The target is a fungal glutaredoxin domain-containing protein. The binder covers a site made of two loops and the neighbouring helices, around the Cys-Pro-Tyr-Cys motif.

Target sequence: MGQSVEEKVDSLIKNNKVVIFSKSYCPYCSATKNLFKQLGVEAVVLELDQIDDGAAIQDYLQKKTGQRTVPNVFVAQQHVGGNSDVQAANSNGSLEKLLA

Starting minibinder, 72 residues: NLSKEEFDALSIEQQDEYNYQEDAAAFAANLTRQEALEMRAIFRRLLKKADSPEARRMLTLALEAIEKFLAQ

The two are predicted to dock like this:
């Protein structure tokens, strides 16, 4: 019996410092991935458009965080938000604190 | 920018649009001029092939943000 969507999402967030829920065609997702790459930080990326339960995961993320859109980013088990939120957190130093 | 209360009062479609607008602006702010020119060409081609309203909206907003950046 497979893992529920809730268990899959919650486990990814619990077990990984940086998780990016993404879609492969999304320009904002690419910008977010590039930011973590520039910082030398490994991110776990899940491409919701390429997996069977991607829509269900997106629905769960909306319920969990209030955000349906991608990128949907978690750092140190905290919901950071979308690309604009991650870029702002980097600029104001709070992303560095979360990554420490 | 919207307060949490203001954002939560929006419809789901309005919330998505707000997030896309914010993400697109942040995306363009981090490009060099050369990157913006290259991305414009790529996104124009991708937009022609886009097969969902979401993909079309994301690419349209990204292109609009790039054009604003290049016009500076």
């Amino acid at each position: 019996m497979g893992q529920s969507v809730e268990e899959k999402v919650d486990s990814l967030i619990k077990n990984n410092k940086v998780v990016i829920f993404s879609k492969s065609y999304c320009p904002y997702c690419s910008a977010t991935k590039n930011l973590f790459k520039q910082l030398g930080v490994e991110a776990v990326v899940l491409e919701l458009d390429q997996i069977d339960d991607g829509a269900a995961i997106q629905d769960y993320l909306q319920k969990k965080t209030g955000q349906r859109t991608v990128p949907n980013v978690f750092v140190a088990q905290q919901h950071v938000g979308g690309n604009s939120d991650v870029q702002a957190a980097n600029s104001n130093g709070s992303l560095e604190k979360l990554l420490a | 920018n919207l307060s949490k209360e203001e954002f939560d009062a929006l419809s789901i479609e309005q919330q998505d649009e707000y997030n896309y607008q914010e993400d697109a602006a942040a995306f363009a702010a981090n490009l060099t001029r050369q990157e913006a020119l290259e991305m414009r060409a790529i996104f124009r081609r991708l937009l022609k092939k886009a097969d969902s309203p979401e993909a079309r909206r994301m690419l349209t907003l990204a292109l609009e943000a790039i054009e604003k950046f290049l016009a500076q």

All structures and binding outcomes here come from computation, not measurement. Binder helix 2 runs across target Arg68, Thr69, Tyr28, Asn83 and Ser84, while helix 4 covers target Tyr25 through Tyr28. Each mutant is built on and compared with the reference, meaning the best design so far.

The first mutant has lysine in place of Ala24, which rests on target Tyr28, and glutamate in place of Ala25, which has no steady contact. It is predicted to impair binding. Lys24 still meets the target ring, so the contacts don't explain the loss.

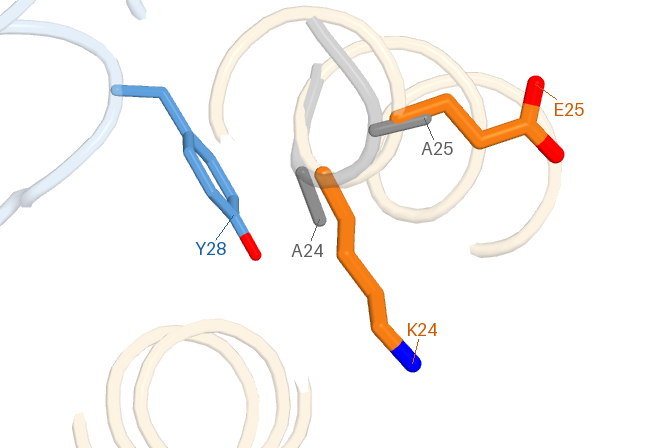
Lysine and glutamate in place of Ala24 and Ala25 near target Tyr28, with old side chains gray, new ones orange and target residues blue. Throughout, dashed lines are the polar contacts of just the one model drawn; some don't hold up in repeat predictions, and the text doesn't count them.

Next come tryptophan in place of Ala55 and methionine in place of Ala62, which touch target Tyr25 and Pro27 respectively. Predicted binding hardly moves. Both keep those partners and Met62 adds target Tyr28, suggesting that extra bulk fits here but earns little.

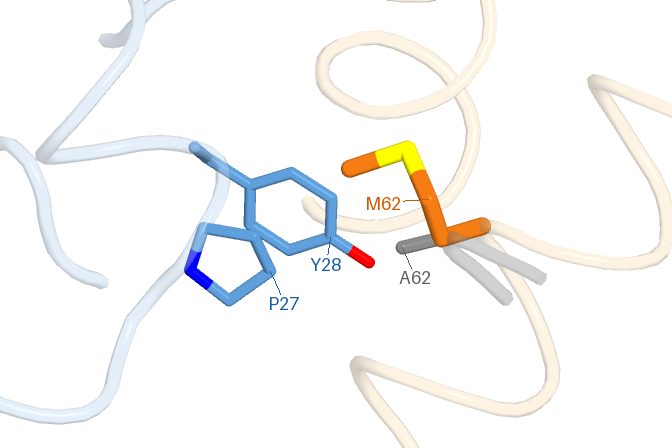
Methionine in place of Ala62, with target Pro27 and Tyr28.

Glutamine in place of Asp23 is paired with isoleucine in place of Phe27. Both originals lie against target Tyr28, and the aspartate hydrogen-bonds to the backbone of target Asn83 and Ser84. The pair is predicted to impair binding severely, and no reliable complex emerges. A short carboxylate probably suits those backbone groups at the start of a target helix, though the lost ring may also matter.

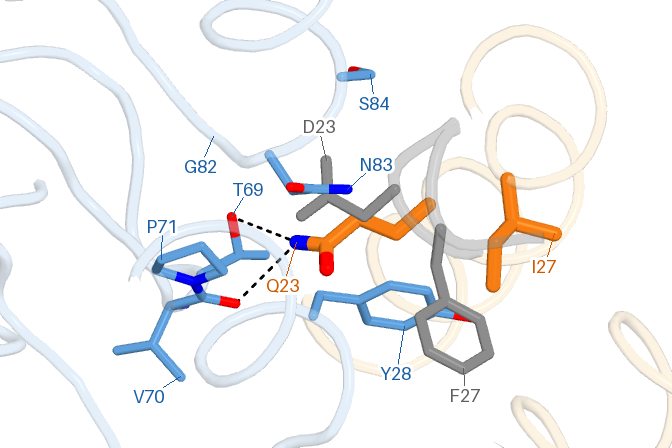
Glutamine and isoleucine in place of Asp23 and Phe27, near target Tyr28, Asn83 and Ser84.

Another mutant puts leucine in place of both Asp16 and Glu22, phenylalanine in place of Asp23 and lysine in place of Ala24. Asp16 forms a salt bridge with target Arg68, Glu22 grazes target Ser84, and the other two touch target Tyr28. Binding is predicted to be heavily impaired, with the binder's placement uncertain. Swapping two engaged carboxylates for hydrophobic groups is a plausible cause.

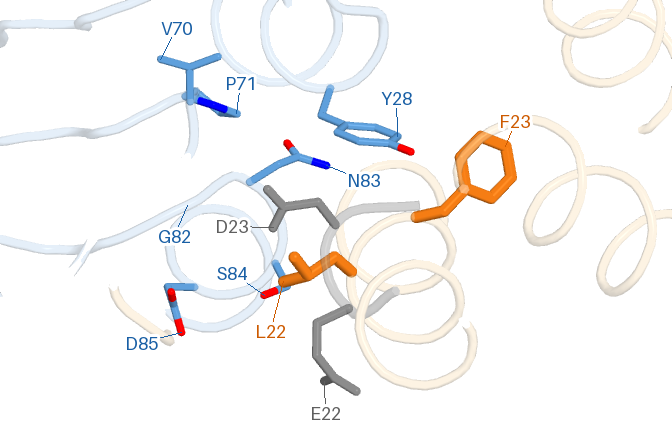
Phenylalanine and leucine in place of Asp23 and Glu22, overlaid on the reference pose near target Tyr28, Asn83 and Ser84.

Now take arginine in place of Glu22, at the edge of target Ser84, and tryptophan in place of Met39, a helix 3 residue without a steady partner. This is predicted to improve binding and becomes the reference. Arg22 hydrogen-bonds to target Ser84 and forms a salt bridge with target Asp85, while Trp39 lies on target Ser30. Either the complementary charge or the added packing could be responsible.

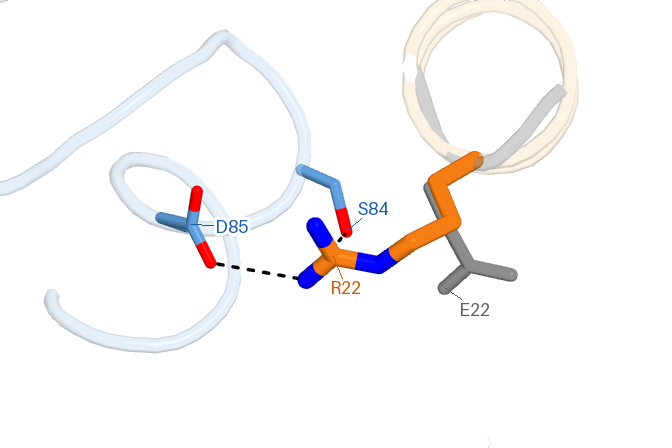
Arginine in place of Glu22, with target Ser84 and Asp85.

Lysine in place of that Arg22 comes with lysine in place of Gln34, asparagine in place of Leu46 and leucine in place of Phe69. Of the last three, only Leu46 touches the target, at Tyr25. The prediction is essentially unchanged. Asn46 loses contact and Lys22 lacks the hydrogen bond, but the salt bridge survives, so positive charge may be what counts at binder position 22.

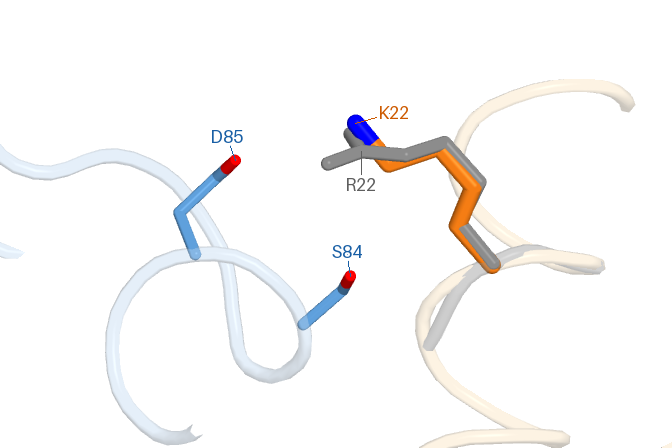
Lysine in place of Arg22, with target Ser84 and Asp85.

The next mutant carries aspartate in place of Asn19, proline in place of Ala26, arginine in place of Ala55 and tryptophan in place of Met58. Asn19 bonds to target Thr69, Ala26 meets target Ser84 and Gln87, and the other two cover target Tyr25, with Met58 also reaching target Cys26 and Tyr28. These changes are predicted to impair binding greatly, leaving no trustworthy arrangement. Proline could distort helix 2, and the larger side chains could crowd the target.

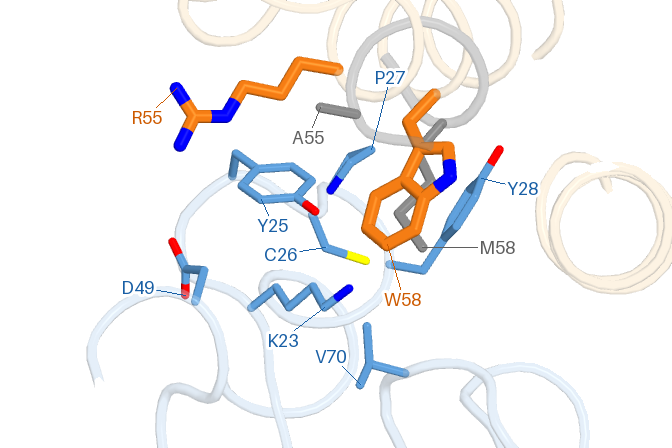
Tryptophan and arginine in place of Met58 and Ala55, near target Tyr25, Cys26 and Tyr28.

Tyrosine goes in place of Phe7, which brushes target Gly66 from helix 1, and lysine in place of Ile42, which has no lasting contact. Together they are predicted to improve binding substantially, and both carry forward. The added hydroxyl bonds to the backbone of target Gly66, Lys42 bonds to target Ser30, and binder Gln15 gains a bond to target Gln62. These polar links probably help secure the interface's edges.

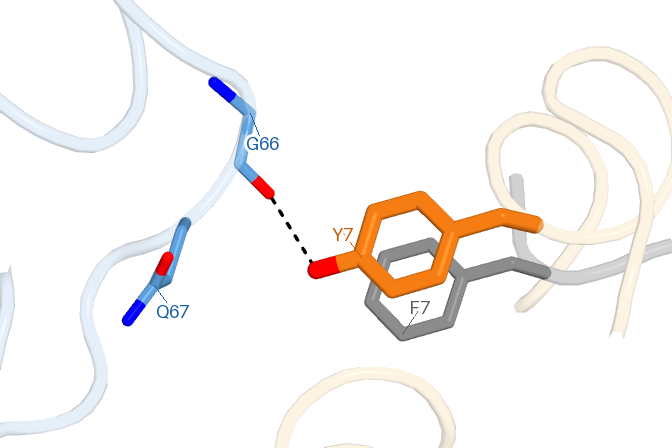
Tyrosine in place of Phe7, with target Gly66 and Gln67.

Serine in place of Gln15, the partner of target Gln62, accompanies glutamine in place of Phe43, which covers target Pro27 and Ser30. The mutant is predicted to impair binding. Ser15 loses the hydrogen bond and Gln43 retains only target Pro27, so shorter reach and poorer nonpolar cover may both contribute.

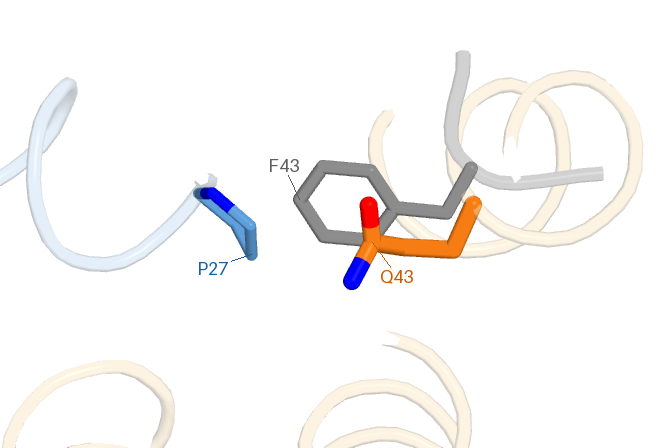
Glutamine in place of Phe43 beside target Pro27, with the old binder overlaid on the new pose.

Then come aspartate in place of both Ile12 and Leu61, threonine in place of Glu35 and glutamate in place of Lys42. Ile12 leans on target Arg68, Leu61 skims target Tyr28, and Glu35 and Lys42 bond to target Asn34 and Ser30 respectively. The set is predicted to improve binding, making it the reference. Asp12 now hydrogen-bonds to target Gln62, and binder Tyr20 to target Tyr28, while Thr35 and Glu42 lack the old bonds. Those bonds seem dispensable, but no single change can be credited.

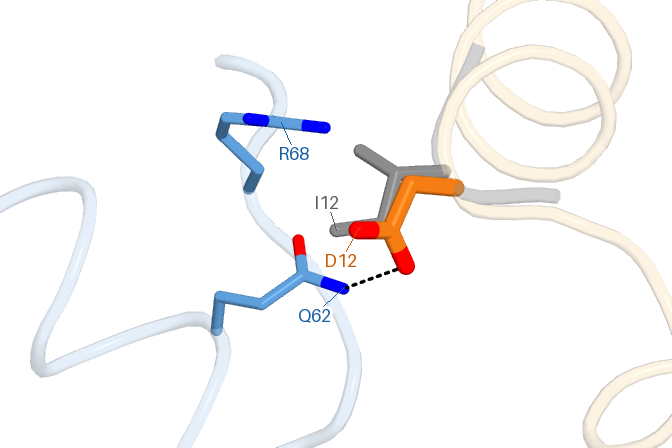
Aspartate in place of Ile12, with target Gln62 and Arg68.

Proline in place of Asp12 and leucine in place of Asn19 alter the hydrogen-bond partners of target Gln62 and Thr69. Predicted binding stays level. Pro12 makes no steady contact, while Leu19 nestles against target Gln67 and Thr69, perhaps offsetting the lost bonds. Proline is also generally easier to accommodate near a helix's start, as here.

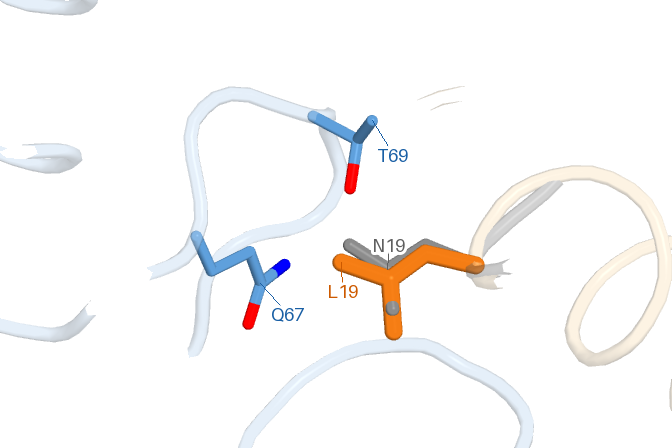
Leucine in place of Asn19, with target Gln67 and Thr69.

Consider glutamate in place of both Tyr7 and Asp23, tryptophan in place of Asn19 and leucine in place of Phe43. The first two originals bond to target backbone, Asn19 to target Thr69, and Phe43 sits on target Pro27 and Ser30. This is predicted to impair binding sharply. Glu7 loses the bond to target Gly66 and Leu43 leaves target Ser30, although Glu23 still bonds to the backbone and Trp19 gains contacts. Binder Tyr20 comes off target Tyr28, hinting that the larger residues displace helix 2.

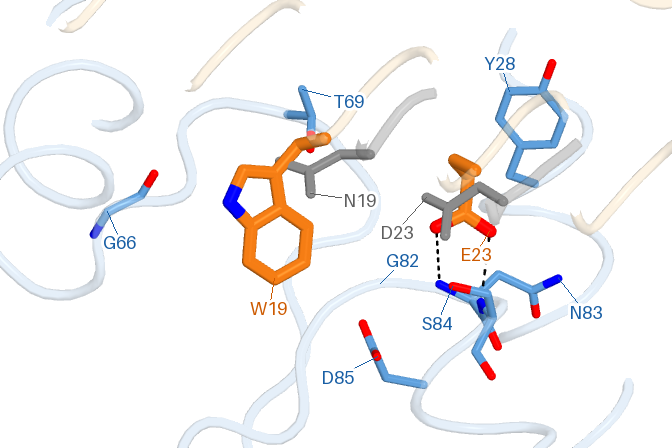
Glutamate and tryptophan in place of Asp23 and Asn19, near target Tyr28, Gly66, Thr69 and Asn83.

A further mutant has asparagine in place of Asp16, leucine in place of Tyr20, glycine in place of Phe27 and alanine in place of Phe43. The aspartate pairs with target Arg68, and the rings surround target Pro27 and Tyr28. A large impairment of binding is predicted, without a dependable bound structure. Stripping away so much aromatic surface is a likely reason, and glycine may also loosen the helix.

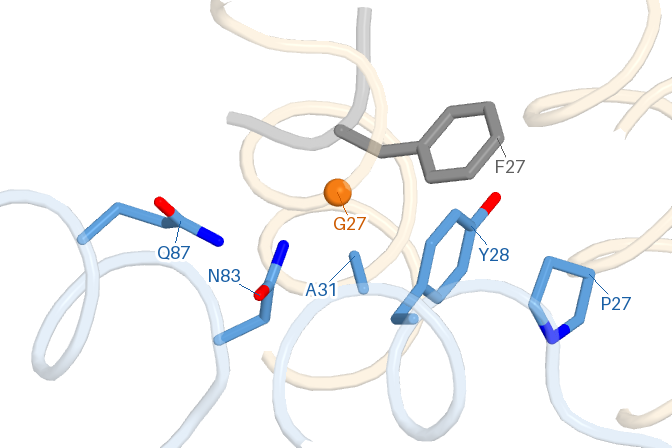
Glycine in place of Phe27, overlaid on the reference pose near target Pro27, Tyr28 and Ala31.

Lysine in place of Asp23 is combined with glutamate in place of Phe27. The aspartate holds the backbone of target Asn83 and Ser84, and the ring touches target Pro27, Tyr28 and Ala31. The combination is predicted to impair binding drastically, and the binder cannot be placed with confidence. Presumably the backbone amides disfavor a positive charge, and the nonpolar patch a negative one.

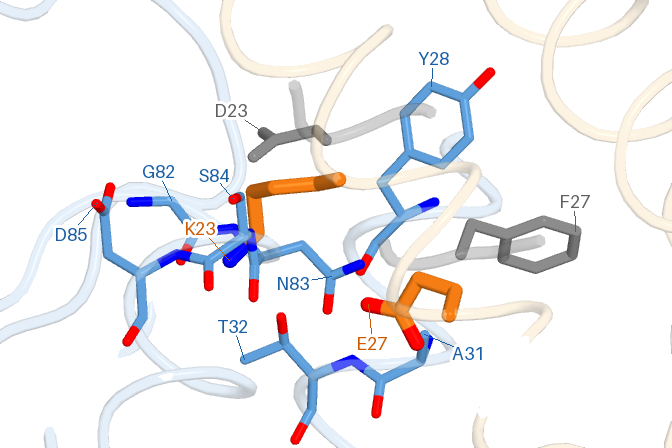
Lysine and glutamate in place of Asp23 and Phe27, overlaid on the reference pose near target Tyr28, Ala31 and Asn83.

Leucine in place of Asn19, at target Thr69, returns with phenylalanine in place of Trp39, which by now spans target Ser30, Ala31 and Asn34. Binding is predicted to stay about the same. Leu19 again meets target Gln67 and Thr69, and Phe39 keeps tryptophan's partners, so a smaller ring appears sufficient.

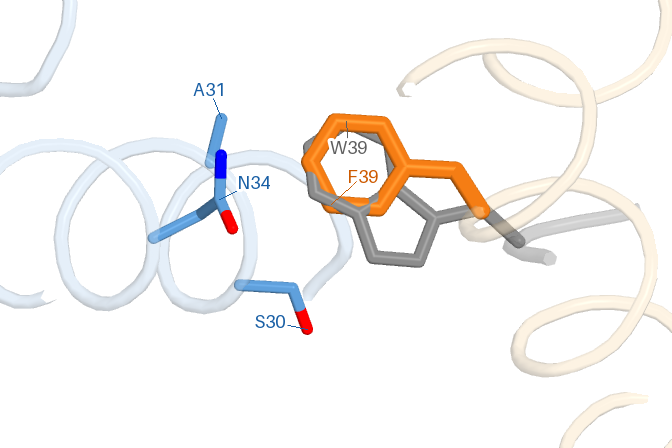
Phenylalanine in place of Trp39, with target Ser30, Ala31 and Asn34.

Serine in place of Asp23 joins tyrosine in place of Ala55 and tryptophan in place of both Phe43 and Asp61. Asp23 bonds to target backbone, Ala55 meets target Tyr25, Phe43 covers target Pro27 and Ser30, and Asp61 just reaches target Tyr28. The changes are predicted to impair binding severely, with no convincing docked position. Serine probably cannot stand in for the carboxylate, though three bulky additions cloud that reading.

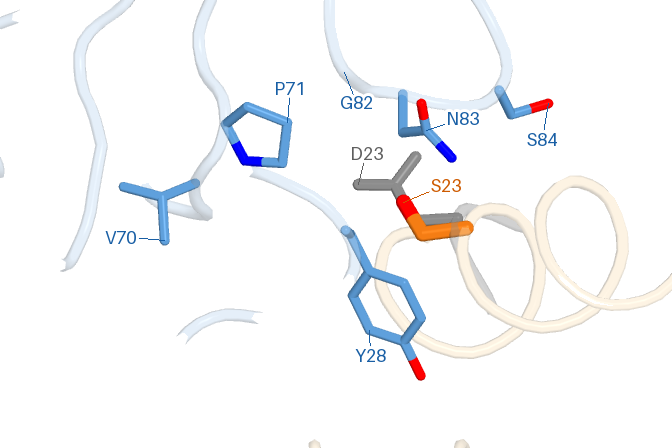
Serine in place of Asp23, near target Tyr28, Gly82, Asn83 and Ser84.

Phenylalanine in place of Asp12 and glutamate in place of Asp16 affect a hydrogen bond to target Gln62 and the salt bridge to target Arg68. There is little predicted effect on binding. Phe12 rests against target Gln62, and Glu16 keeps target Thr69 but loses the bridge, which therefore looks nonessential.

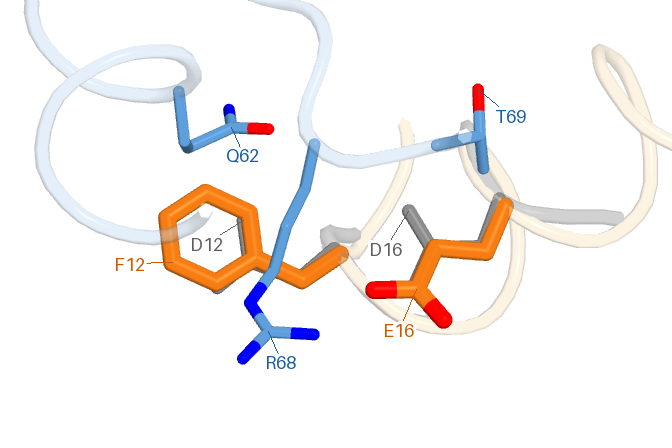
Glutamate and phenylalanine in place of Asp16 and Asp12, with target Gln62, Arg68 and Thr69.

The best design overall differs from the start by Tyr7, Asp12, Arg22, Thr35, Trp39, Glu42 and Asp61. It is predicted to bind far better, with a confidently modelled interface.

Final sequence: NLSKEEYDALSDEQQDEYNYQRDAAAFAANLTRQTALEWRAEFRRLLKKADSPEARRMLTDALEAIEKFLAQ

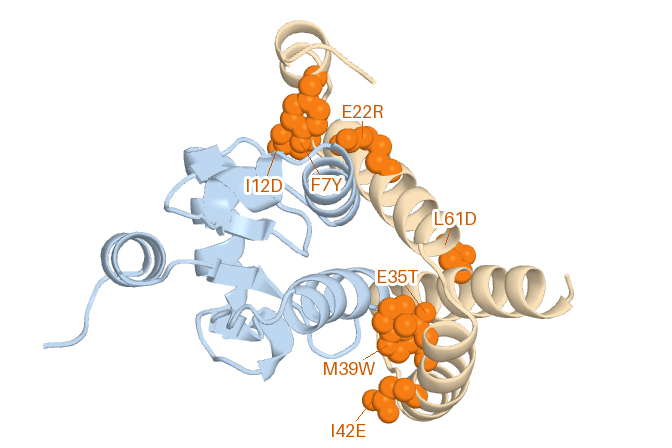
The final complex, with the target pale blue, the binder pale orange and side chains that differ from the start as orange spheres.

For this target, the predictions favor aspartate at binder position 23, facing the backbone of target Asn83 and Ser84. Every mutant replacing it fares far worse, although each has other changes too. They also favor aromatic rings at binder positions 20, 27 and 43 around target Pro27 and Tyr28, with nonpolar helix 4 residues such as Met58 alongside.

Around that core, the favored binder has tyrosine at 7 and glutamine at 15 for hydrogen bonds, a positive residue at 22 opposite target Asp85, and an aromatic at 39. Binder position 12 is permissive, 16 accepts glutamate, and 19 takes asparagine or leucine. The predictions argue against combinations that strip the central rings, put lysine at 24, place proline or glycine well inside helix 2, or crowd the target's cysteine motif with several large side chains.